# Antibody Fv variants against glyoxalase/bleomycin resistance protein/dihydroxybiphenyl dioxygenase

Target sequence: MSTPPQNKNQSLFLVTLLVSDQSLAKSFYCTQLGFNCVEDSAPEGLVIRPPSATGTGAALNIALAATEAQKAAVGNQTGGRVGFFLRTDDFARDHTAMLEKGVEFLEEPRYEAYGTVAVFKDPFGNTWDLIEDGKS

Starting Fv, numbered sequentially along each chain: VH: EVQLQQSGAELVKPGASVKLSCTSSGFTSTDSHVQWVKQRPEEGLEWIGRIFIKSGSAKYDPKFQGKATITVDTSSNTAYLQLNSLTSEDTALYYCTRGKGSSGNYLAYWGQGTLVTVSA VL: DIQMTQSPASLSASVGETVTITCRASGNVGIYLSWFQQKQGKSPQLLVYSASKLADGVPSRFSGSGSGTQYSLKINSLQPEDFGTYYCQHYLGVGGTFGGGTKLEIK

Predicted starting complex, target first:
């Protein structure tokens, strides 16, 4: 009698975002963008996650830059490329709400075959795509 | 061409109210704020508050809470600043200003200013 | 609320000189900082946004720098048209406090 095969069960859990100020990050991501603050024990731990119906998806570990190399990387972790992608189920709703809250968008919305997208910037200079997947 | 046209100068008595207007032309989006700034003679700039045009939601600097009311009429592309219970401290030039469209909220466009003089 | 402390309050300089004006925020405003120029009798004009980005039409002799709580506006090789008053402003949370201003006068 053979043992059933084992299935892998992995996920990207946590991605580090270097910041110069954890309170500023919490204000932007949680208050302005509406992310959930899943751990708030600053300065030792600040973990945030976009809202989802299932409570799943990668979280951000908001890490205070301490070394000169880390401070130099604040706002520039990806060398000028868009480093982060925020998926939404309603681009128009979220885009308008973010503009009302003062989020800086770098472009007008683009309507592509893969979806609706616009680049926004956090107060540290990190760039994000706000994206709603295209319908098939 | 983008322009902000403000209403004319006002001479008012202490204790009165005044309502200033700021009409936008050349703007294509209501996903932006109109903001108001005070400048007393020979003094610096003071931020009064802002309104998001699409929602009509306004916020104020605490020192202007109760003094100022900001509203917007989207059908005429006009924002308003009402100042209540005027005193000599309210004598100032009042600017309206708007940021660049969806690319930001920095104050790129300014009206010409409206002088309010509060005199007995 | 976050206060902006601007220095110096006034500055005298000659055409061709390089000057630096500074702003300090009482709390971290990140890159959400603008610089304005106001000539006498005129509306303010945007020079710099996002701490370091030049607004359209602004000469490259202007530059902004800094983030967090310390910011500078540098004007290389002053021109006669650069004299006037300069203000910083944070816009964290859309709009906010101006610095007290720096009056730049010809020496």
């Amino acid at each position: 009698m053979s043992t059933p095969p084992q299935n892998k069960n992995q996920s990207l859990f946590l991605v580090t975002l270097l910041v110069s100020d954890q309170s500023l990050a919490k204000s932007f991501y949680c208050t302005q963008l509406g992310f959930n603050c899943v751990e708030d024990s600053a300065p030792e731990g600040l973990v945030i996650r976009p809202p989802s119906a299932t409570g799943t998806g990668a979280a951000l570990n908001i890490a205070l830059a301490a070394t000169e190399a880390q401070k130099a990387a604040v706002g520039n972790q990806t060398g000028g490329r868009v480093g982060f992608f925020l998926r939404t189920d309603d681009f128009a709703r979220d885009h308008t709400a973010m503009l009302e809250k003062g989020v800086e968008f770098l472009e007008e919305p683009r309507y592509e075959a893969y979806g609706t997208v616009a680049v926004f910037k956090d107060p540290f200079g990190n760039t994000w795509d706000l994206i709603e997947d295209g319908k098939s | 061409e983008v322009q902000l046209q403000q209403s004319g100068a006002e001479l008012v008595k202490p204790g009165a109210s005044v309502k200033l207007s700021c009409t936008s032309s050349g703007f294509t989006s209501t996903d932006s704020h109109v903001q108001w700034v005070k400048q007393r003679p020979e003094e610096g700039l003071e931020w009064i508050g802002r309104i998001f045009i699409k929602s009509g939601s306004a916020k104020y600097d605490p020192k202007f809470q109760g003094k100022a009311t900001i509203t917007v009429d989207t059908s005429s592309n006009t924002a308003y600043l009402q100042l209540n219970s005027l005193t000599s401290e309210d004598t100032a030039l009042y600017y309206c200003t708007r940021g660049k469209g969806s690319s930001g909220n920095y104050l790129a466009y300014w009206g010409q200013g409206t002088l309010v003089t509060v005199s007995a | 609320d976050i206060q902006m402390t601007q220095s110096p309050a006034s500055l005298s300089a000659s055409v061709g000189e390089t000057v630096t004006i500074t702003c300090r925020a009482s709390g971290n405003v990140g890159i959400y900082l603008s610089w304005f120029q106001q000539k006498q009798g005129k509306s303010p004009q945007l020079l710099v946004y996002s701490a370091s980005k030049l607004a359209d039409g602004v000469p490259s002799r202007f530059s902004g720098s800094g983030s967090g709580t310390q910011y500078s506006l540098k004007i290389n090789s002053l021109q006669p048209e650069d004299f006037g008053t300069y203000y910083c402003q944070h816009y964290l949370g859309v709009g906010g406090t101006f610095g007290g201003g720096t009056k730049l006068e010809i020496k």

All structures and binding changes described here are computational predictions, not experimental observations.

## 1. Light-chain G to I at position 30

G30, in CDR-L1, only grazes target L24 and P123. With isoleucine here, the mutant is likely a far poorer binder than the starting design. It has no reliable pose, perhaps because a branched side chain crowds a spot that glycine leaves open.

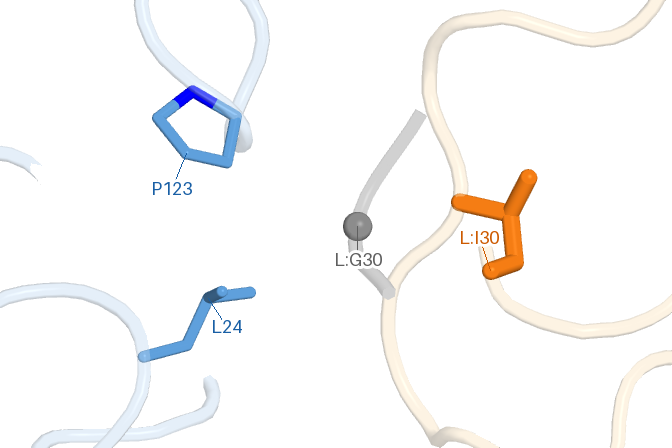
Light-chain G to I at position 30 near target L24 and P123, with the old side chain gray, the new one orange and target residues blue. These views use one predicted model apiece and draw its polar contacts as dashes; the text counts only contacts that most of the models share.

## 2. Heavy-chain F to Y at position 52

F52, in CDR-H2, rests against the helical target residues T96, L99 and E100. With tyrosine, predicted binding drops steeply, and the complex becomes uncertain. The added hydroxyl may lack room or a hydrogen-bond partner.

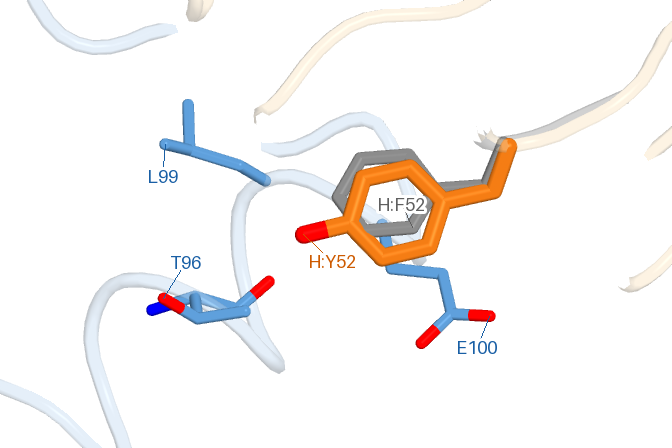
Heavy-chain F to Y at position 52, overlaid on the earlier pose with target T96, L99 and E100.

## 3. Heavy-chain F to L at position 52

Leucine replaces the ring lying against target T96, L99 and E100. The swap appears to impair modelled binding severely, leaving no dependable pose. Leucine is also nonpolar, so the flat shape of phenylalanine probably matters as well.

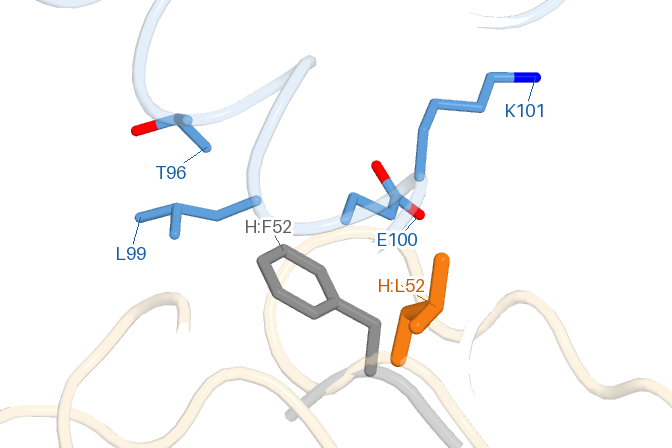
Heavy-chain F to L at position 52, overlaid on the earlier pose with target T96, L99, E100 and K101.

## 4. Heavy-chain F to S at position 52

Serine puts a small polar group where F52 covers target T96, L99 and E100. This mutant is predicted to bind far less well than the best design so far. Its placement is unresolved, and serine presumably leaves much of the helix patch uncovered.

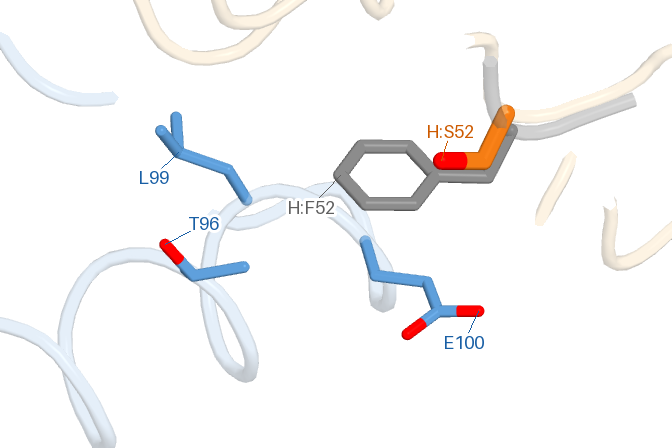
Heavy-chain F to S at position 52, overlaid on the earlier pose with target T96, L99 and E100.

## 5. Heavy-chain N to R at position 105

N105, in CDR-H3, sits against target G102 and hydrogen-bonds to its backbone. With arginine, binding falls sharply in the model, and no clear pose emerges. The long, charged side chain may be unable to reproduce the short reach of the amide.

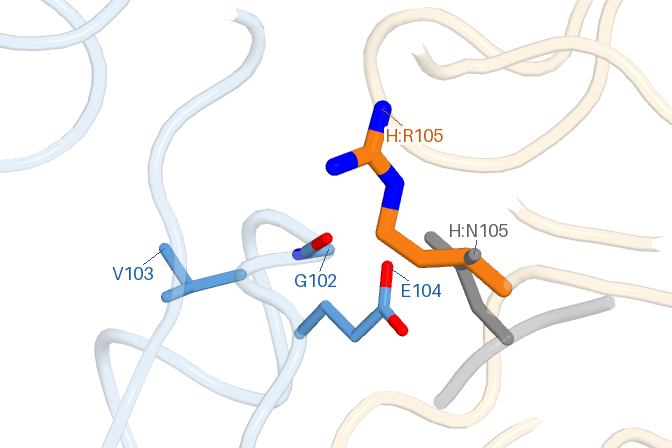
Heavy-chain N to R at position 105, overlaid on the earlier pose with target G102, V103 and E104.

## 6. Heavy-chain F to H at position 52

Histidine offers a different aromatic ring in place of the one contacting target T96, L99 and E100. The swap appears to weaken predicted binding greatly, and the pose is unreliable. A smaller, more polar ring probably covers this surface less effectively.

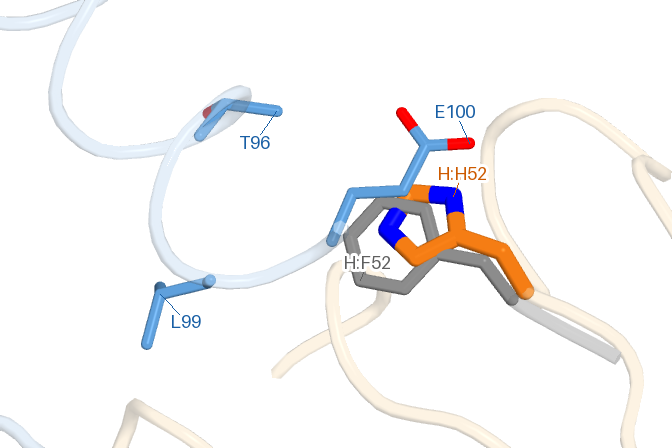
Heavy-chain F to H at position 52, overlaid on the earlier pose with target T96, L99 and E100.

## 7. Heavy-chain S to H at position 103

S103, in CDR-H3, lightly brushes target E104 and F105. The histidine mutant is expected to be a much poorer binder than the best design so far. No convincing complex is obtained, possibly because the ring keeps CDR-H3 from settling close to this target loop.

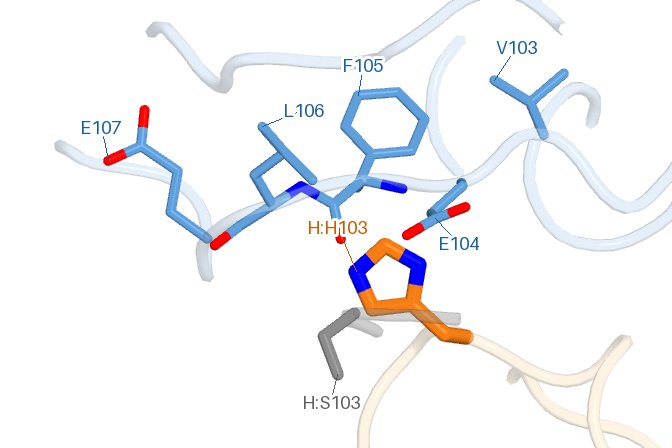
Heavy-chain S to H at position 103, overlaid on the earlier pose with target V103, E104, F105, L106 and E107.

## 8. Light-chain N to Y at position 28

N28, in CDR-L1, hydrogen-bonds to target D21 and lies against both D21 and L24. With tyrosine, computed binding drops heavily, and the pose is in doubt. The bulky ring probably cannot place a hydrogen-bond donor where the compact amide does.

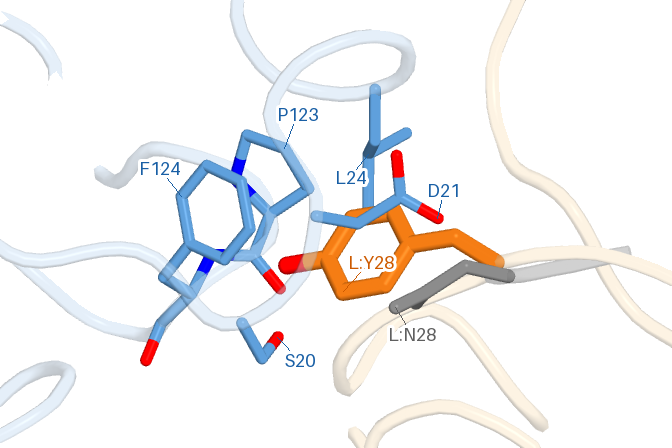
Light-chain N to Y at position 28, overlaid on the earlier pose with target S20, D21, L24, P123 and F124.

## 9. Light-chain G to R at position 93

G93, in CDR-L3, makes only glancing contact with target K101. Arginine appears to impair modelled binding badly, with no trustworthy pose. Added bulk, positive charge near the lysine or lost backbone flexibility could each contribute.

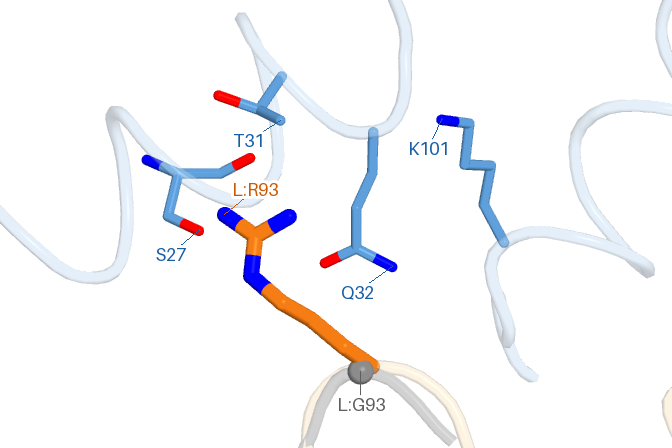
Light-chain G to R at position 93, overlaid on the earlier pose with target S27, T31, Q32 and K101.

## 10. Light-chain Y to F at position 91

Y91, in CDR-L3, just reaches target E104, and phenylalanine removes only its hydroxyl. The mutant is likely a far weaker binder than the best design so far, and its pose is uncertain. The faint original contact does not account for this, although the hydroxyl could offer a hydrogen bond to the glutamate.

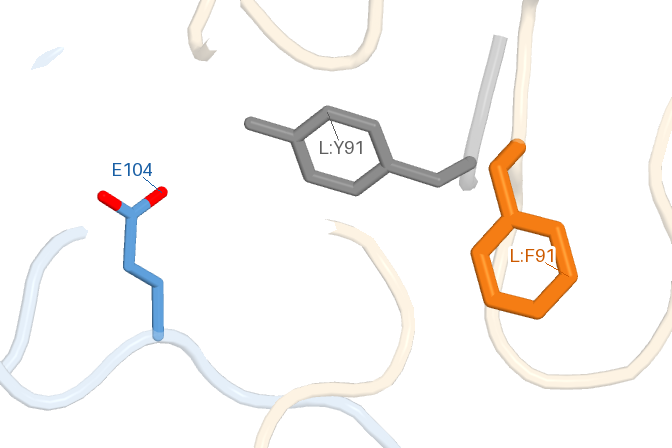
Light-chain Y to F at position 91, overlaid on the earlier pose with target E104.

## 11. Heavy-chain F to P at position 52

Proline replaces the side chain resting on target T96, L99 and E100. Predicted binding falls steeply, and the Fv cannot be placed reliably. Proline may distort CDR-H2, but the losses with Y, L, S and H suggest a broader need for phenylalanine's particular nonpolar shape.

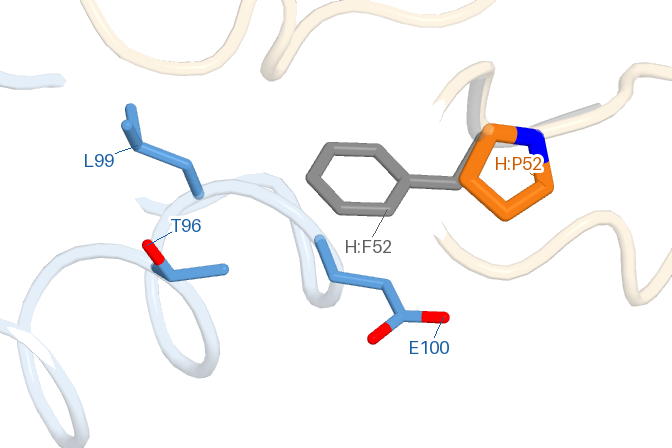
Heavy-chain F to P at position 52, overlaid on the earlier pose with target T96, L99 and E100.

## 12. Light-chain G to P at position 95

G95, in CDR-L3, has no consistent contact with the target. Proline appears to reduce computed binding greatly and gives no settled pose. Contacts do not explain the result, but a stiffer backbone might reshape the loop that holds light-chain L92 against target L24.

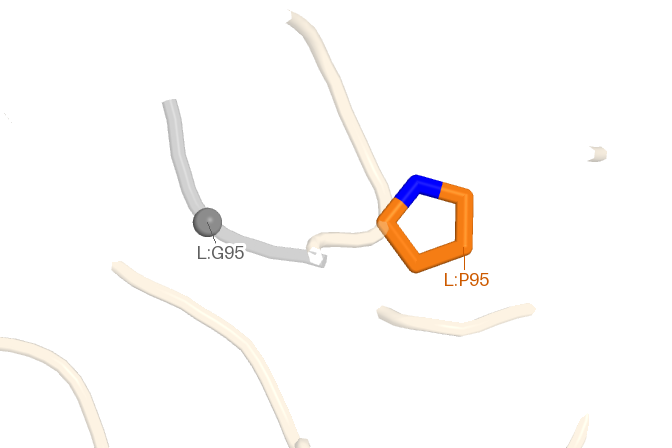
Light-chain G to P at position 95, overlaid on the earlier pose, with no target residue close enough to draw.

## 13. Light-chain G to F at position 30

Phenylalanine adds a ring where G30 skims target L24 and P123. This mutant is predicted to be a much poorer binder than the best design so far, still the starting one, and lacks a credible pose. As with isoleucine, the side chain may crowd the site or disturb a backbone shape that needs glycine.

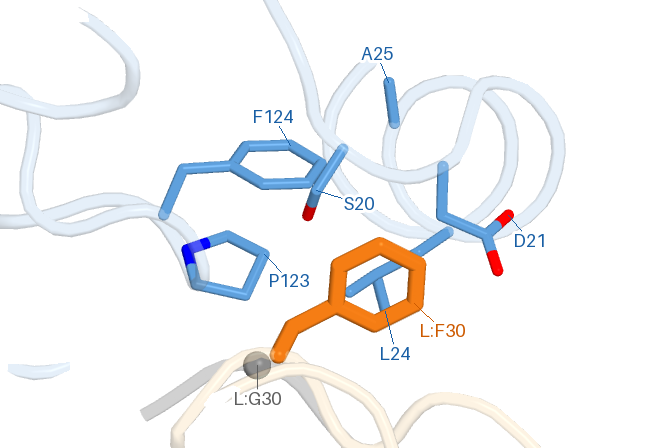
Light-chain G to F at position 30, overlaid on the earlier pose with target S20, D21, L24, A25, P123 and F124.

## 14. Heavy-chain H to F at position 33

H33, in CDR-H1, lies against target E100 and hydrogen-bonds to its backbone. With phenylalanine, predicted binding rises, and the mutant becomes the best design so far.

F33 gives up the hydrogen bond but contacts both target L99 and E100. Elsewhere, heavy-chain S103 now meets target E107 and hydrogen-bonds to E108 through both its backbone and its side chain. The nonpolar ring may suit L99 and the aliphatic part of E100 better, and the new CDR-H3 contacts may share in the gain.

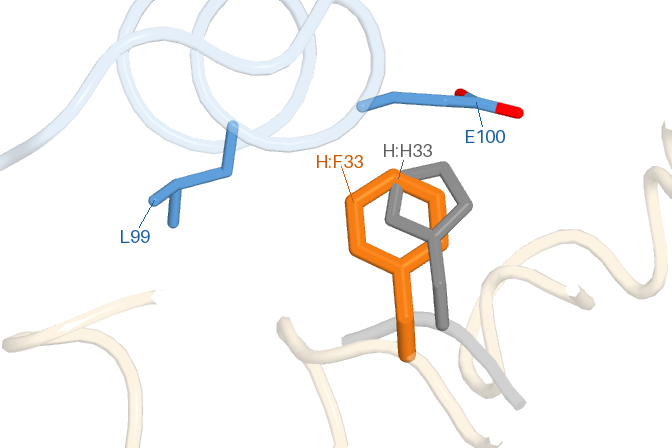
Heavy-chain H to F at position 33, with target L99 and E100.

## 15. Light-chain S to D at position 52

This swap is made in the design carrying heavy-chain F33. Light-chain S52, in CDR-L2, has no persistent target contact. Aspartate appears to improve modelled binding and is carried forward.

D52 makes no stable target contact either, and heavy-chain N105 stops resting against target E104. The contacts therefore do not explain the gain, which might reflect an indirect effect on loop position or electrostatics.

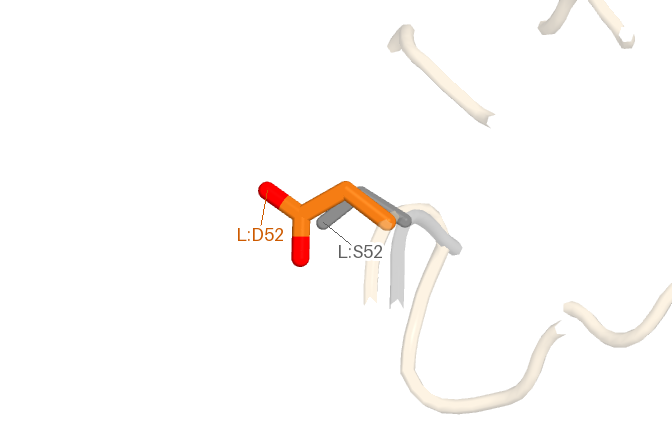
Light-chain S to D at position 52, with no target residue close enough to draw.

## Final design and target preferences

The best design overall combines heavy-chain H to F at position 33 with light-chain S to D at position 52. It is predicted to bind far better than the starting design, and its interface is modelled with confidence.

Final sequence: VH: EVQLQQSGAELVKPGASVKLSCTSSGFTSTDSFVQWVKQRPEEGLEWIGRIFIKSGSAKYDPKFQGKATITVDTSSNTAYLQLNSLTSEDTALYYCTRGKGSSGNYLAYWGQGTLVTVSA VL: DIQMTQSPASLSASVGETVTITCRASGNVGIYLSWFQQKQGKSPQLLVYSADKLADGVPSRFSGSGSGTQYSLKINSLQPEDFGTYYCQHYLGVGGTFGGGTKLEIK

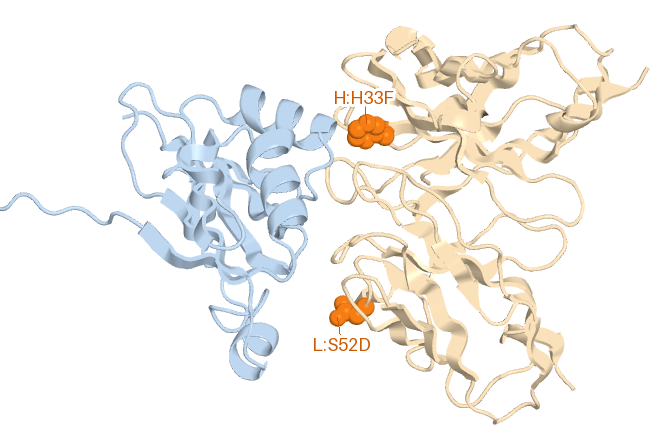
The final complex, with the target pale blue, the binder pale orange and side chains that differ from the start as orange spheres.

On the target helix bearing T96, L99 and E100, the predictions favor nonpolar aromatic rings: heavy-chain F52 across the patch and F33 against E100. Polar heavy-chain residues surround them, with D31 and K54 hydrogen-bonding to target T96 and S55 to E100, though these were not varied.

Along the target loop from G102 to E108, they favor small residues and hydrogen bonding. Heavy-chain N105 and G104 bond to the backbone of target G102 and F105, respectively, while S102 and S103 bond to E108. Light-chain S50 and Y91 hydrogen-bond to target E104, consistent with a role for the tyrosine hydroxyl.

At target D21, the favored partner is the compact amide of light-chain N28. The untested light-chain residues L92, I31 and Y32 provide nonpolar cover, L92 on target L24 and the others on P123. Aspartate is preferred to serine at light-chain position 52, for reasons that remain unclear.

The predictions argue against replacing heavy-chain F52, enlarging heavy-chain S103 or N105 or light-chain N28, and removing the hydroxyl of light-chain Y91. They also favor keeping light-chain G30, G93 and G95, where bulky or rigid replacements fare poorly even though the glycines make little or no target contact.